Designing a minibinder for a DUF306 protein

The target is a DUF306 domain-containing protein from Bacteroides pyogenes, and the chain used here may represent one domain of it.

Target sequence: MKNKKMMFGLVFSLLLLSSCKNTKNTVTMSELKGEWNIVEVNRQEVSANPLPFIGFDTEEKRIYGNSGCNRIMGGFRLSNKNDKIELEEIAGTMMACPDMELETNVLKALSEASRIRHGDEEDEIILSDKSGNPVILLKKKTHE

The site lies mostly on strands and their adjoining loops. It includes the target's stretch from Glu89 to Met95, the nearby Met73, the charged residues Glu60, Arg62, Arg71 and Glu86, and Leu107 on a helix. The binder is a minibinder of 63 residues.

Starting design: DEFDEEYLKELQKPGADPEEIMRYVRENFGDSFSEKSLKAIKEYIEKHPDEGPIVPVKPRKKQ

The two are predicted to dock like this:
Amino acid sequence: MKNKKMMFGLVFSLLLLSSCKNTKNTVTMSELKGEWNIVEVNRQEVSANPLPFIGFDTEEKRIYGNSGCNRIMGGFRLSNKNDKIELEEIAGTMMACPDMELETNVLKALSEASRIRHGDEEDEIILSDKSGNPVILLKKKTHE
Amino acid sequence: DEFDEEYLKELQKPGADPEEIMRYVRENFGDSFSEKSLKAIKEYIEKHPDEGPIVPVKPRKKQ
Repeated sequence: MKNKKMMFGLVFSLLLLSSCKNTKNTVTMSELKGEWNIVEVNRQEVSANPLPFIGFDTEEKRIYGNSGCNRIMGGFRLSNKNDKIELEEIAGTMMACPDMELETNVLKALSEASRIRHGDEEDEIILSDKSGNPVILLKKKTHE
Repeated sequence: DEFDEEYLKELQKPGADPEEIMRYVRENFGDSFSEKSLKAIKEYIEKHPDEGPIVPVKPRKKQ
């Protein structure tokens, strides 16, 4: 007729166990390896075809790819302790491209990148500036 | 500044001398780029003579 108090404690315990589910806190070197499409710059969708991209050669600690129609290369460092990244010594071709604003925005965003984290999807990585503002959204190229 | 940009445009033309390109790169960026990076730039230029050269994107600085 009464005495519903005993069910109260068991339900609360189970709910607490399910609430704290973080994926990995930091992006590992193994996860970063490979080629990534640049799908957003400063939260604006990139509509170029083909998309600009960046590849990470984690054995040599180097990057390669393009900023639109120009090729890029450089180096990088990834801090496993605190999700920091630095893209260094970037070089690129200097062809006149139909969308030079895209070229400039990609290169500037790469130069501002200093933080790295997982995106909302498992194949996404977000590069952010020092304040944590997203500057580049990366989406892993499909296998091929 | 103006002169450097105009000279760089000359280096971007197909058939530019790779040694001249690398001299420009080393004079303007040699202190900020490692020898590994400078070698990679030189190798790219030598392998792609019909494309414009690959050069450092970030100038040393603007004051």

At the start, the binder's first helix meets target Met94, while its third helix lies across target Arg62, Arg71 and Met73. A short binder strand, carrying Val55 and Val57, forms backbone hydrogen bonds with target Gly92 and Ile90. All structures and binding effects described here are computed, not measured. Each trial makes one or more swaps in the best design so far, called the incumbent, and is judged against it.

Trial 1 combines L8D and I54R, and scores far below the incumbent. The binder's Leu8, in the first helix, rests against target Met94, and its Ile54, in the loop before the strand, covers target Met73, Ala91 and Gly92. The variant has no reliable bound arrangement from which to read new contacts. Both swaps put a charge against largely nonpolar surface, which is probably costly, but their effects cannot be separated.

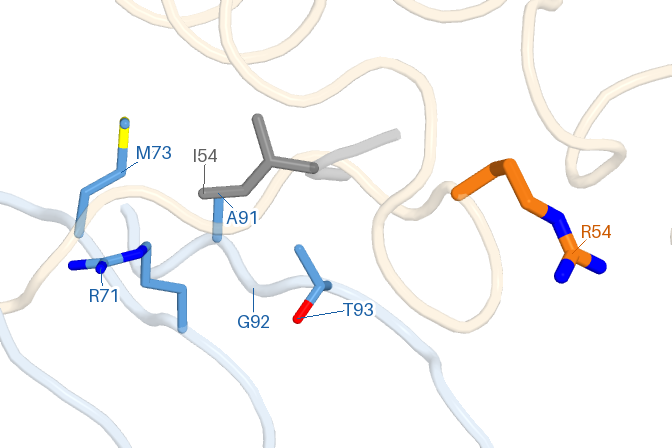
I54R is overlaid on the earlier design's pose, with the old side chain in gray, the new one in orange, and target residues including Met73, Ala91 and Gly92 in blue. The close-ups each come from a single predicted structure, whose polar contacts are dashed; only those that persist from model to model count as bonds in the text.

Trial 2 makes I54S alone, and the calculation strongly disfavors it. Again the binder cannot be placed with confidence. Serine is small and polar, and would leave bare much of the patch at target Met73, Ala91 and Gly92 that isoleucine covers. Losing this nonpolar bulk appears sufficient to upset the modelled complex, even without adding a charge.

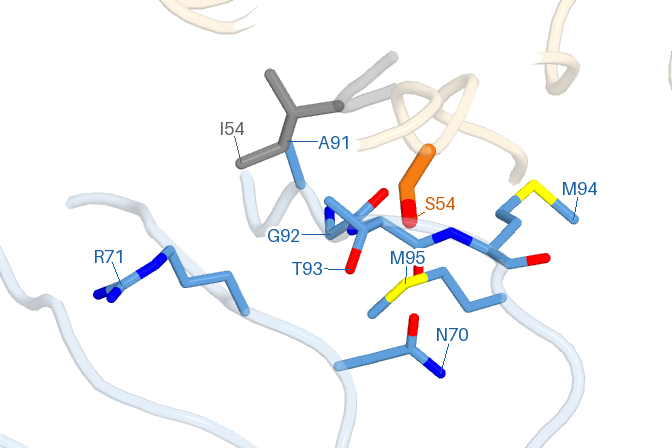
I54S is laid onto the earlier design's pose, near target Arg71, Ala91, Gly92 and Thr93.

In trial 3, I54P and P56E together score far below the incumbent. The binder's Pro56, in the strand, only grazes target Ile90 and Ala91, whereas Ile54 is well packed. No dependable complex emerges for the variant. Proline is nonpolar, but its ring restricts the backbone and may fit position 54 poorly. The new glutamate could also contribute.

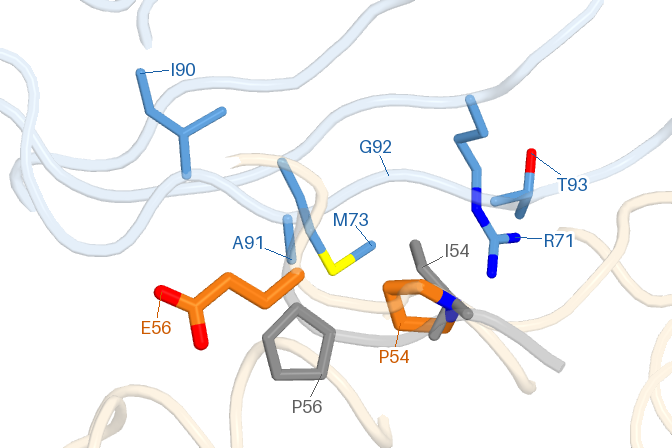
I54P and P56E are shown with target Met73, Ile90, Ala91 and Gly92.

Trial 4 introduces V55W, which scores about level with the incumbent and is not kept. Like valine, tryptophan at this strand position hydrogen bonds through its backbone to target Gly92 and leans on target Met94. A backbone bond does not call for one particular side chain, and the larger ring seems to find room without adding anything useful.

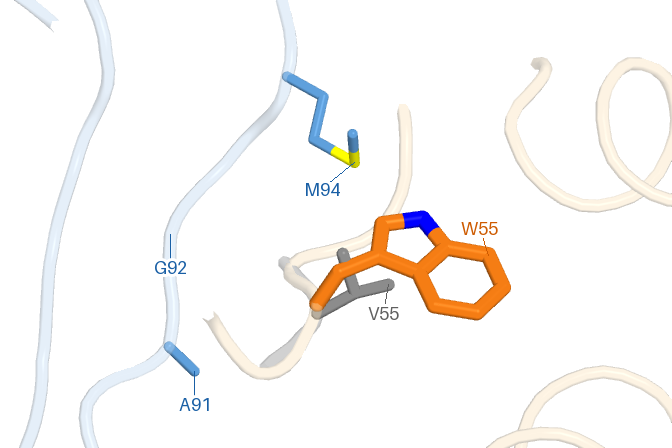
V55W is shown beside target Ala91, Gly92 and Met94.

Trial 5, P53N, leaves the calculated standing essentially unchanged. Either residue in this binder loop only brushes target Gly92, Thr93 and Met94. Farther along, binder Lys58 gains hydrogen bonds to the backbone of target Leu87, Glu89 and Ile90, but these bring no net advantage, and proline stays.

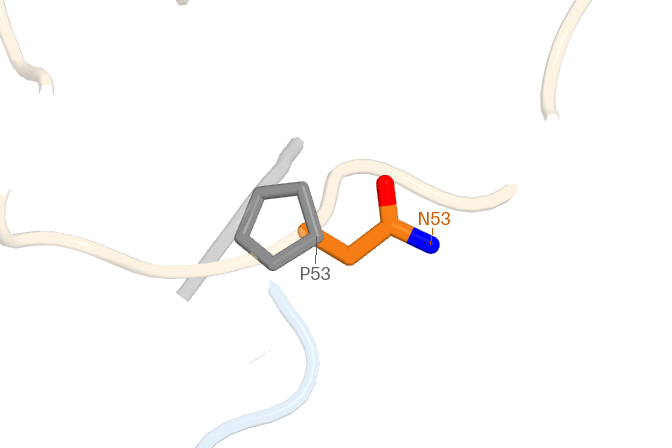
P53N is shown with no target residue close enough to be drawn.

With F33K, trial 6 scores far below the incumbent. The binder's Phe33 sits in a loop and lies against target Glu89 and Ile90. Lysine might seem a natural partner for the glutamate, yet the variant finds no trustworthy placement. The aromatic ring may provide packing, against the target or within the binder, that a flexible charged chain cannot replace.

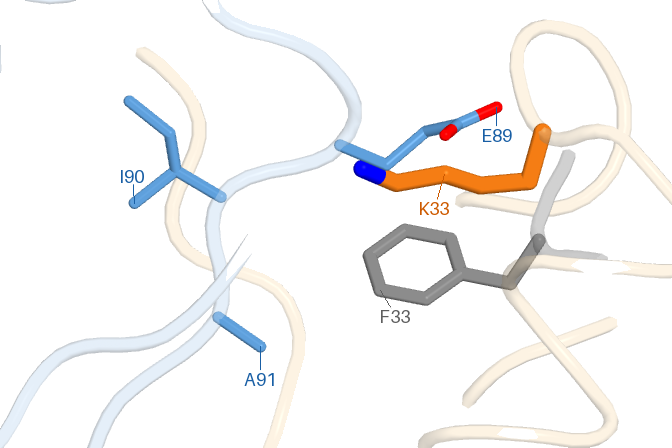
F33K is shown with target Glu89, Ile90 and Ala91.

Trial 7 makes S34N, and the calculation favors it. In the loop before the binder's third helix, Ser34 hydrogen bonds to target Glu89 through both backbone and side chain. Asparagine keeps the backbone bond and trades the other for packing against the glutamate. Elsewhere, binder Glu51 comes to rest on target Met95, while binder Phe33 loses its contacts with target Glu89 and Ile90, and binder Ile41 leaves target Ala91. The longer polar side chain may fit Glu89 better, though such mixed changes offer no single explanation. The Asn34 design becomes the incumbent.

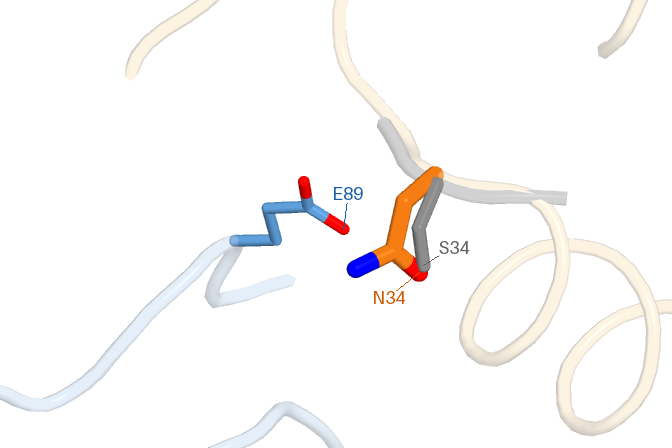
S34N is shown next to target Glu89.

Trial 8 tests P53Q, which is heavily disfavored by the calculation. The binder's Pro53 has only glancing contact with target Gly92, Thr93 and Met94, yet the variant yields no credible bound structure. The contacts do not explain this. Nor is the loss of proline's rigidity a sufficient reason, since asparagine is tolerated here in the starting design.

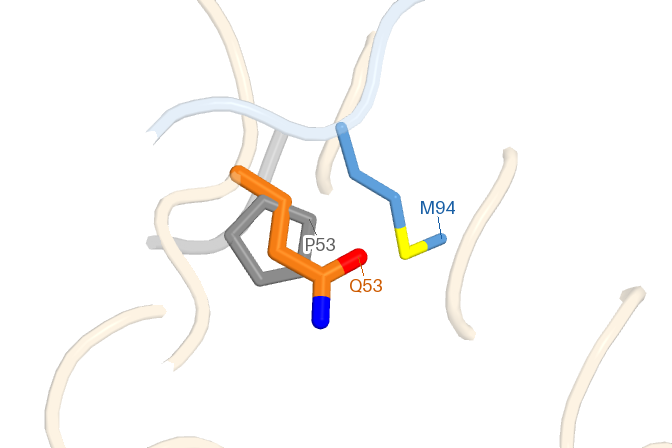
P53Q is shown near target Met94.

Trial 9 pairs E51D with V57I and scores above the incumbent. In the binder's loop, the shorter Asp51 gives up glutamate's packing on target Met95 and merely skims that residue and Thr93. In the strand, Ile57 keeps valine's backbone bond to target Ile90 and its packing on target Ile90, Ala91 and Leu107. Binder Phe33, Asn34 and Ser37 all gain contact with target Glu89, while binder Ile54 slips off target Met73. Isoleucine's extra carbon plausibly fills the nonpolar space near Leu107 more fully, but this trial cannot divide the credit. Both swaps are carried forward.

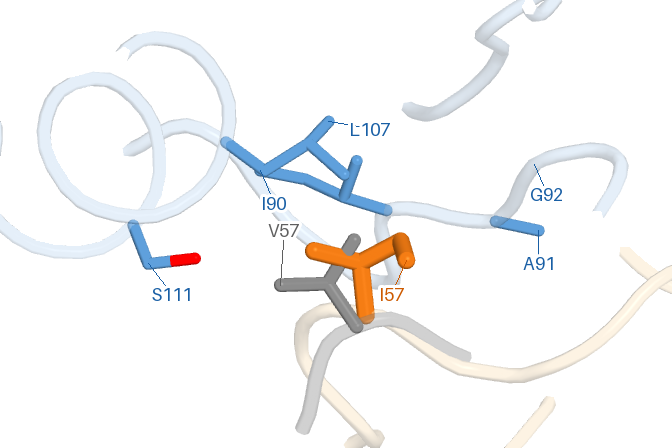
V57I is shown among target Ile90, Ala91, Leu107 and Ser111.

In trial 10, Y44H scores below the incumbent. Tyr44, on the binder's third helix, spreads over target Arg71, Met73 and Thr93, and the smaller histidine no longer reaches Thr93. Binder His48 now packs against target Arg71, and binder Asp51 forms a salt bridge with that arginine and touches Thr93, while binder Lys36 loses its packing on target Arg62. The added contacts apparently do not make up for those lost, and tyrosine is retained.

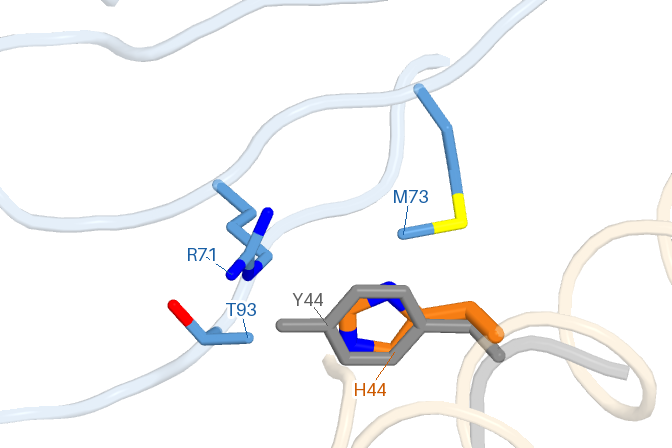
Y44H is shown against target Arg71, Met73 and Thr93.

Trial 11 brings in A40N and I54V, a pair favored by the calculation. Ala40, on the binder's third helix, scarcely reaches target Arg62 and Met73, whereas asparagine lies against Arg62 and hydrogen bonds to it, its amide oxygen being a suitable acceptor for arginine. Binder Val54 keeps isoleucine's contacts with target Ala91, Gly92 and Thr93 and recovers Met73, which binder Ile41 now also meets. Binder Glu43 gains a salt bridge with Arg62, as binder Lys36 and Ser37 release that arginine and Lys36 loses its salt bridge to target Glu60. The benefit could come from the new polar partners, from valine's compact fit, or from both. Both swaps enter the incumbent.

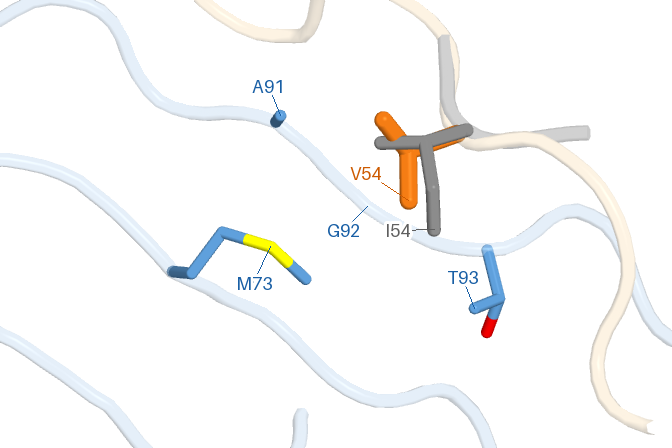
I54V is shown with target Met73, Ala91, Gly92 and Thr93.

Trial 12 combines V54K with I57V and falls far below the incumbent. The variant cannot be positioned reliably on the target. Lysine would bring a charge to the patch around target Met73 and Ala91, in keeping with the poor showing of the arginine and serine variants at binder position 54. However, valine at 57 also removes bulk near target Leu107, so lysine cannot take the blame alone.

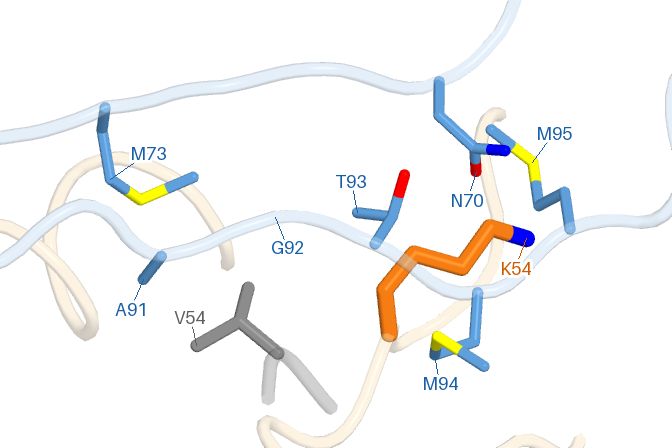
V54K is superimposed on the earlier design's pose, beside target Met73, Ala91, Gly92 and Thr93.

Trial 13 makes E43K and P56A, and scores on a par with the incumbent. Lys43, on the binder's third helix, loses glutamate's salt bridge to target Arg62 and finds no lasting partner. Binder Ala56, like proline, only skirts target Ile90. The hydrogen bond from binder Asn40 to Arg62 and the contact of binder Val54 with target Met73 also disappear. These interactions seem dispensable here, unless one swap offsets the other. Neither swap is adopted.

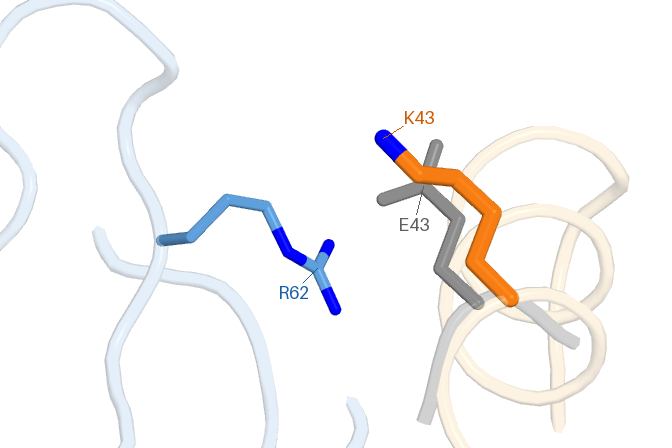
E43K is shown with target Arg62.

Trial 14 applies Y44H to the current incumbent, and the two designs score about the same. As before, histidine keeps target Arg71 and Met73 but loses Thr93, while binder His48 and Asp51 engage Arg71 and Asp51 reaches Thr93. This time binder Lys36 has no packing on target Arg62 to lose, which may account for the milder result. The effect of a swap can thus depend on the sequence around it. Tyrosine remains.

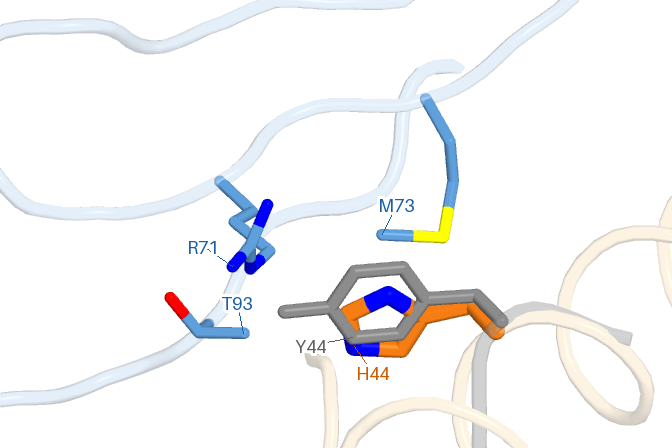
Y44H is shown alongside target Arg71, Met73 and Thr93.

In trial 15, L8F scores above the incumbent. By this stage Leu8, on the binder's first helix, has no persistent contact with the target. Phenylalanine restores packing on target Met94. Aromatic rings associate well with methionine's polarizable, sulfur-containing side chain, and the longer reach probably helps as well. Phe8 is carried forward.

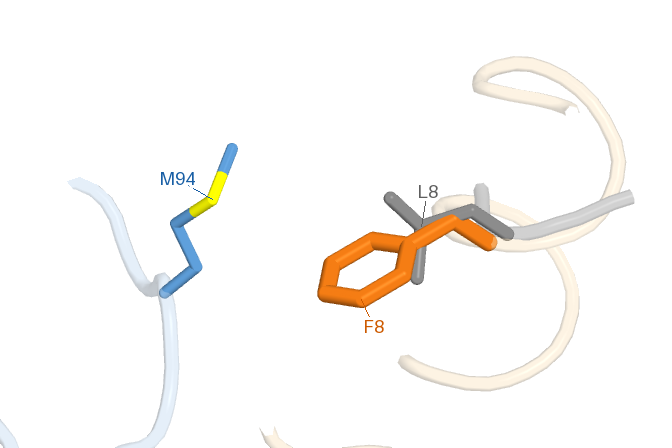
L8F is shown beside target Met94.

Trial 16 makes I57V alone, and the calculation strongly disfavors it. Valine preserves the binder strand's backbone bond to target Ile90 and still touches target Ile90, Ala91 and Leu107. The losses appear elsewhere: binder Asn34 drops a hydrogen bond to target Glu89, and binder Lys58 loses its salt bridge to target Glu86 and its backbone bond to Glu89. Isoleucine's extra bulk may seat the strand so that these bonds can form. This also suggests that V57I contributes to the gain in trial 9, although the surrounding sequence differs. Ile57 stays.

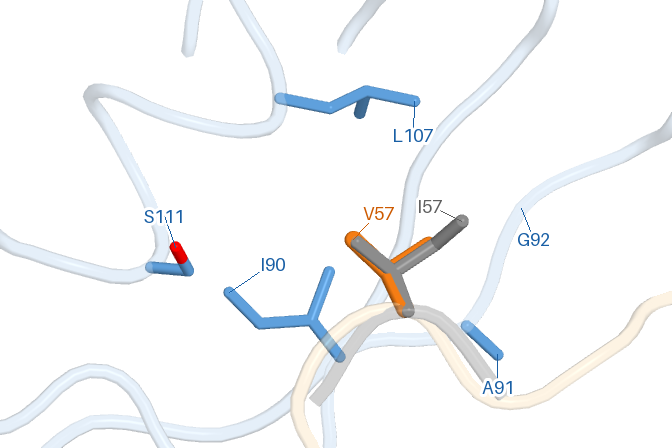
I57V is shown among target Ile90, Ala91, Leu107 and Ser111.

The best design overall is the one from trial 15. It carries L8F, S34N, A40N, E51D, I54V and V57I, scores far above the starting design, and has a confidently predicted interface.

Final design: DEFDEEYFKELQKPGADPEEIMRYVRENFGDSFNEKSLKNIKEYIEKHPDDGPVVPIKPRKKQ

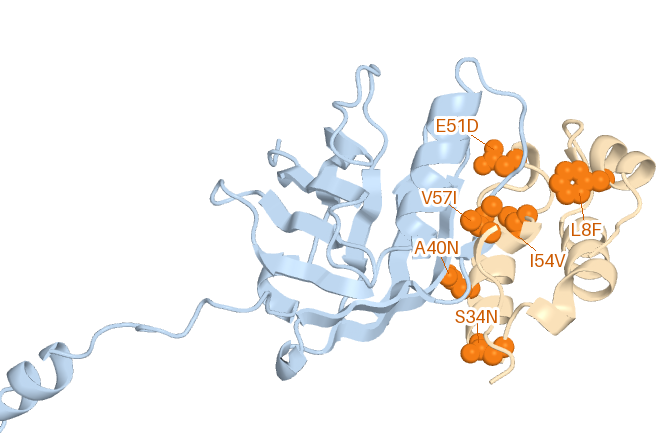
The whole final complex is shown with the target in pale blue, the binder in pale orange, and the side chains that differ from the start as orange spheres.

Against this target, the predictions favor a binder whose residues 55, 57 and 58 pair through their backbone with target Gly92, Ile90 and Glu89, supported by branched nonpolar side chains. Binder position 54 suits valine or isoleucine over target Met73 and Ala91, and position 57 clearly prefers isoleucine to valine beside target Leu107. Aromatic residues surround this center: phenylalanine at binder position 8 covers target Met94, phenylalanine at 33 lies by target Glu89, and tyrosine at 44 spans target Arg71 and Met73, where histidine is at best its equal.

At the polar margin, the predictions favor asparagine at binder position 34 against target Glu89. Asparagine at 40, facing target Arg62, and aspartate at 51 are supported only as members of paired swaps. Enlarging binder position 55 to tryptophan brings no predicted gain, and the salt bridge from position 43 appears optional. The changes to avoid are serine at 54, and probably a charge or proline there too, along with lysine at 33, glutamine at 53 and a return to valine at 57.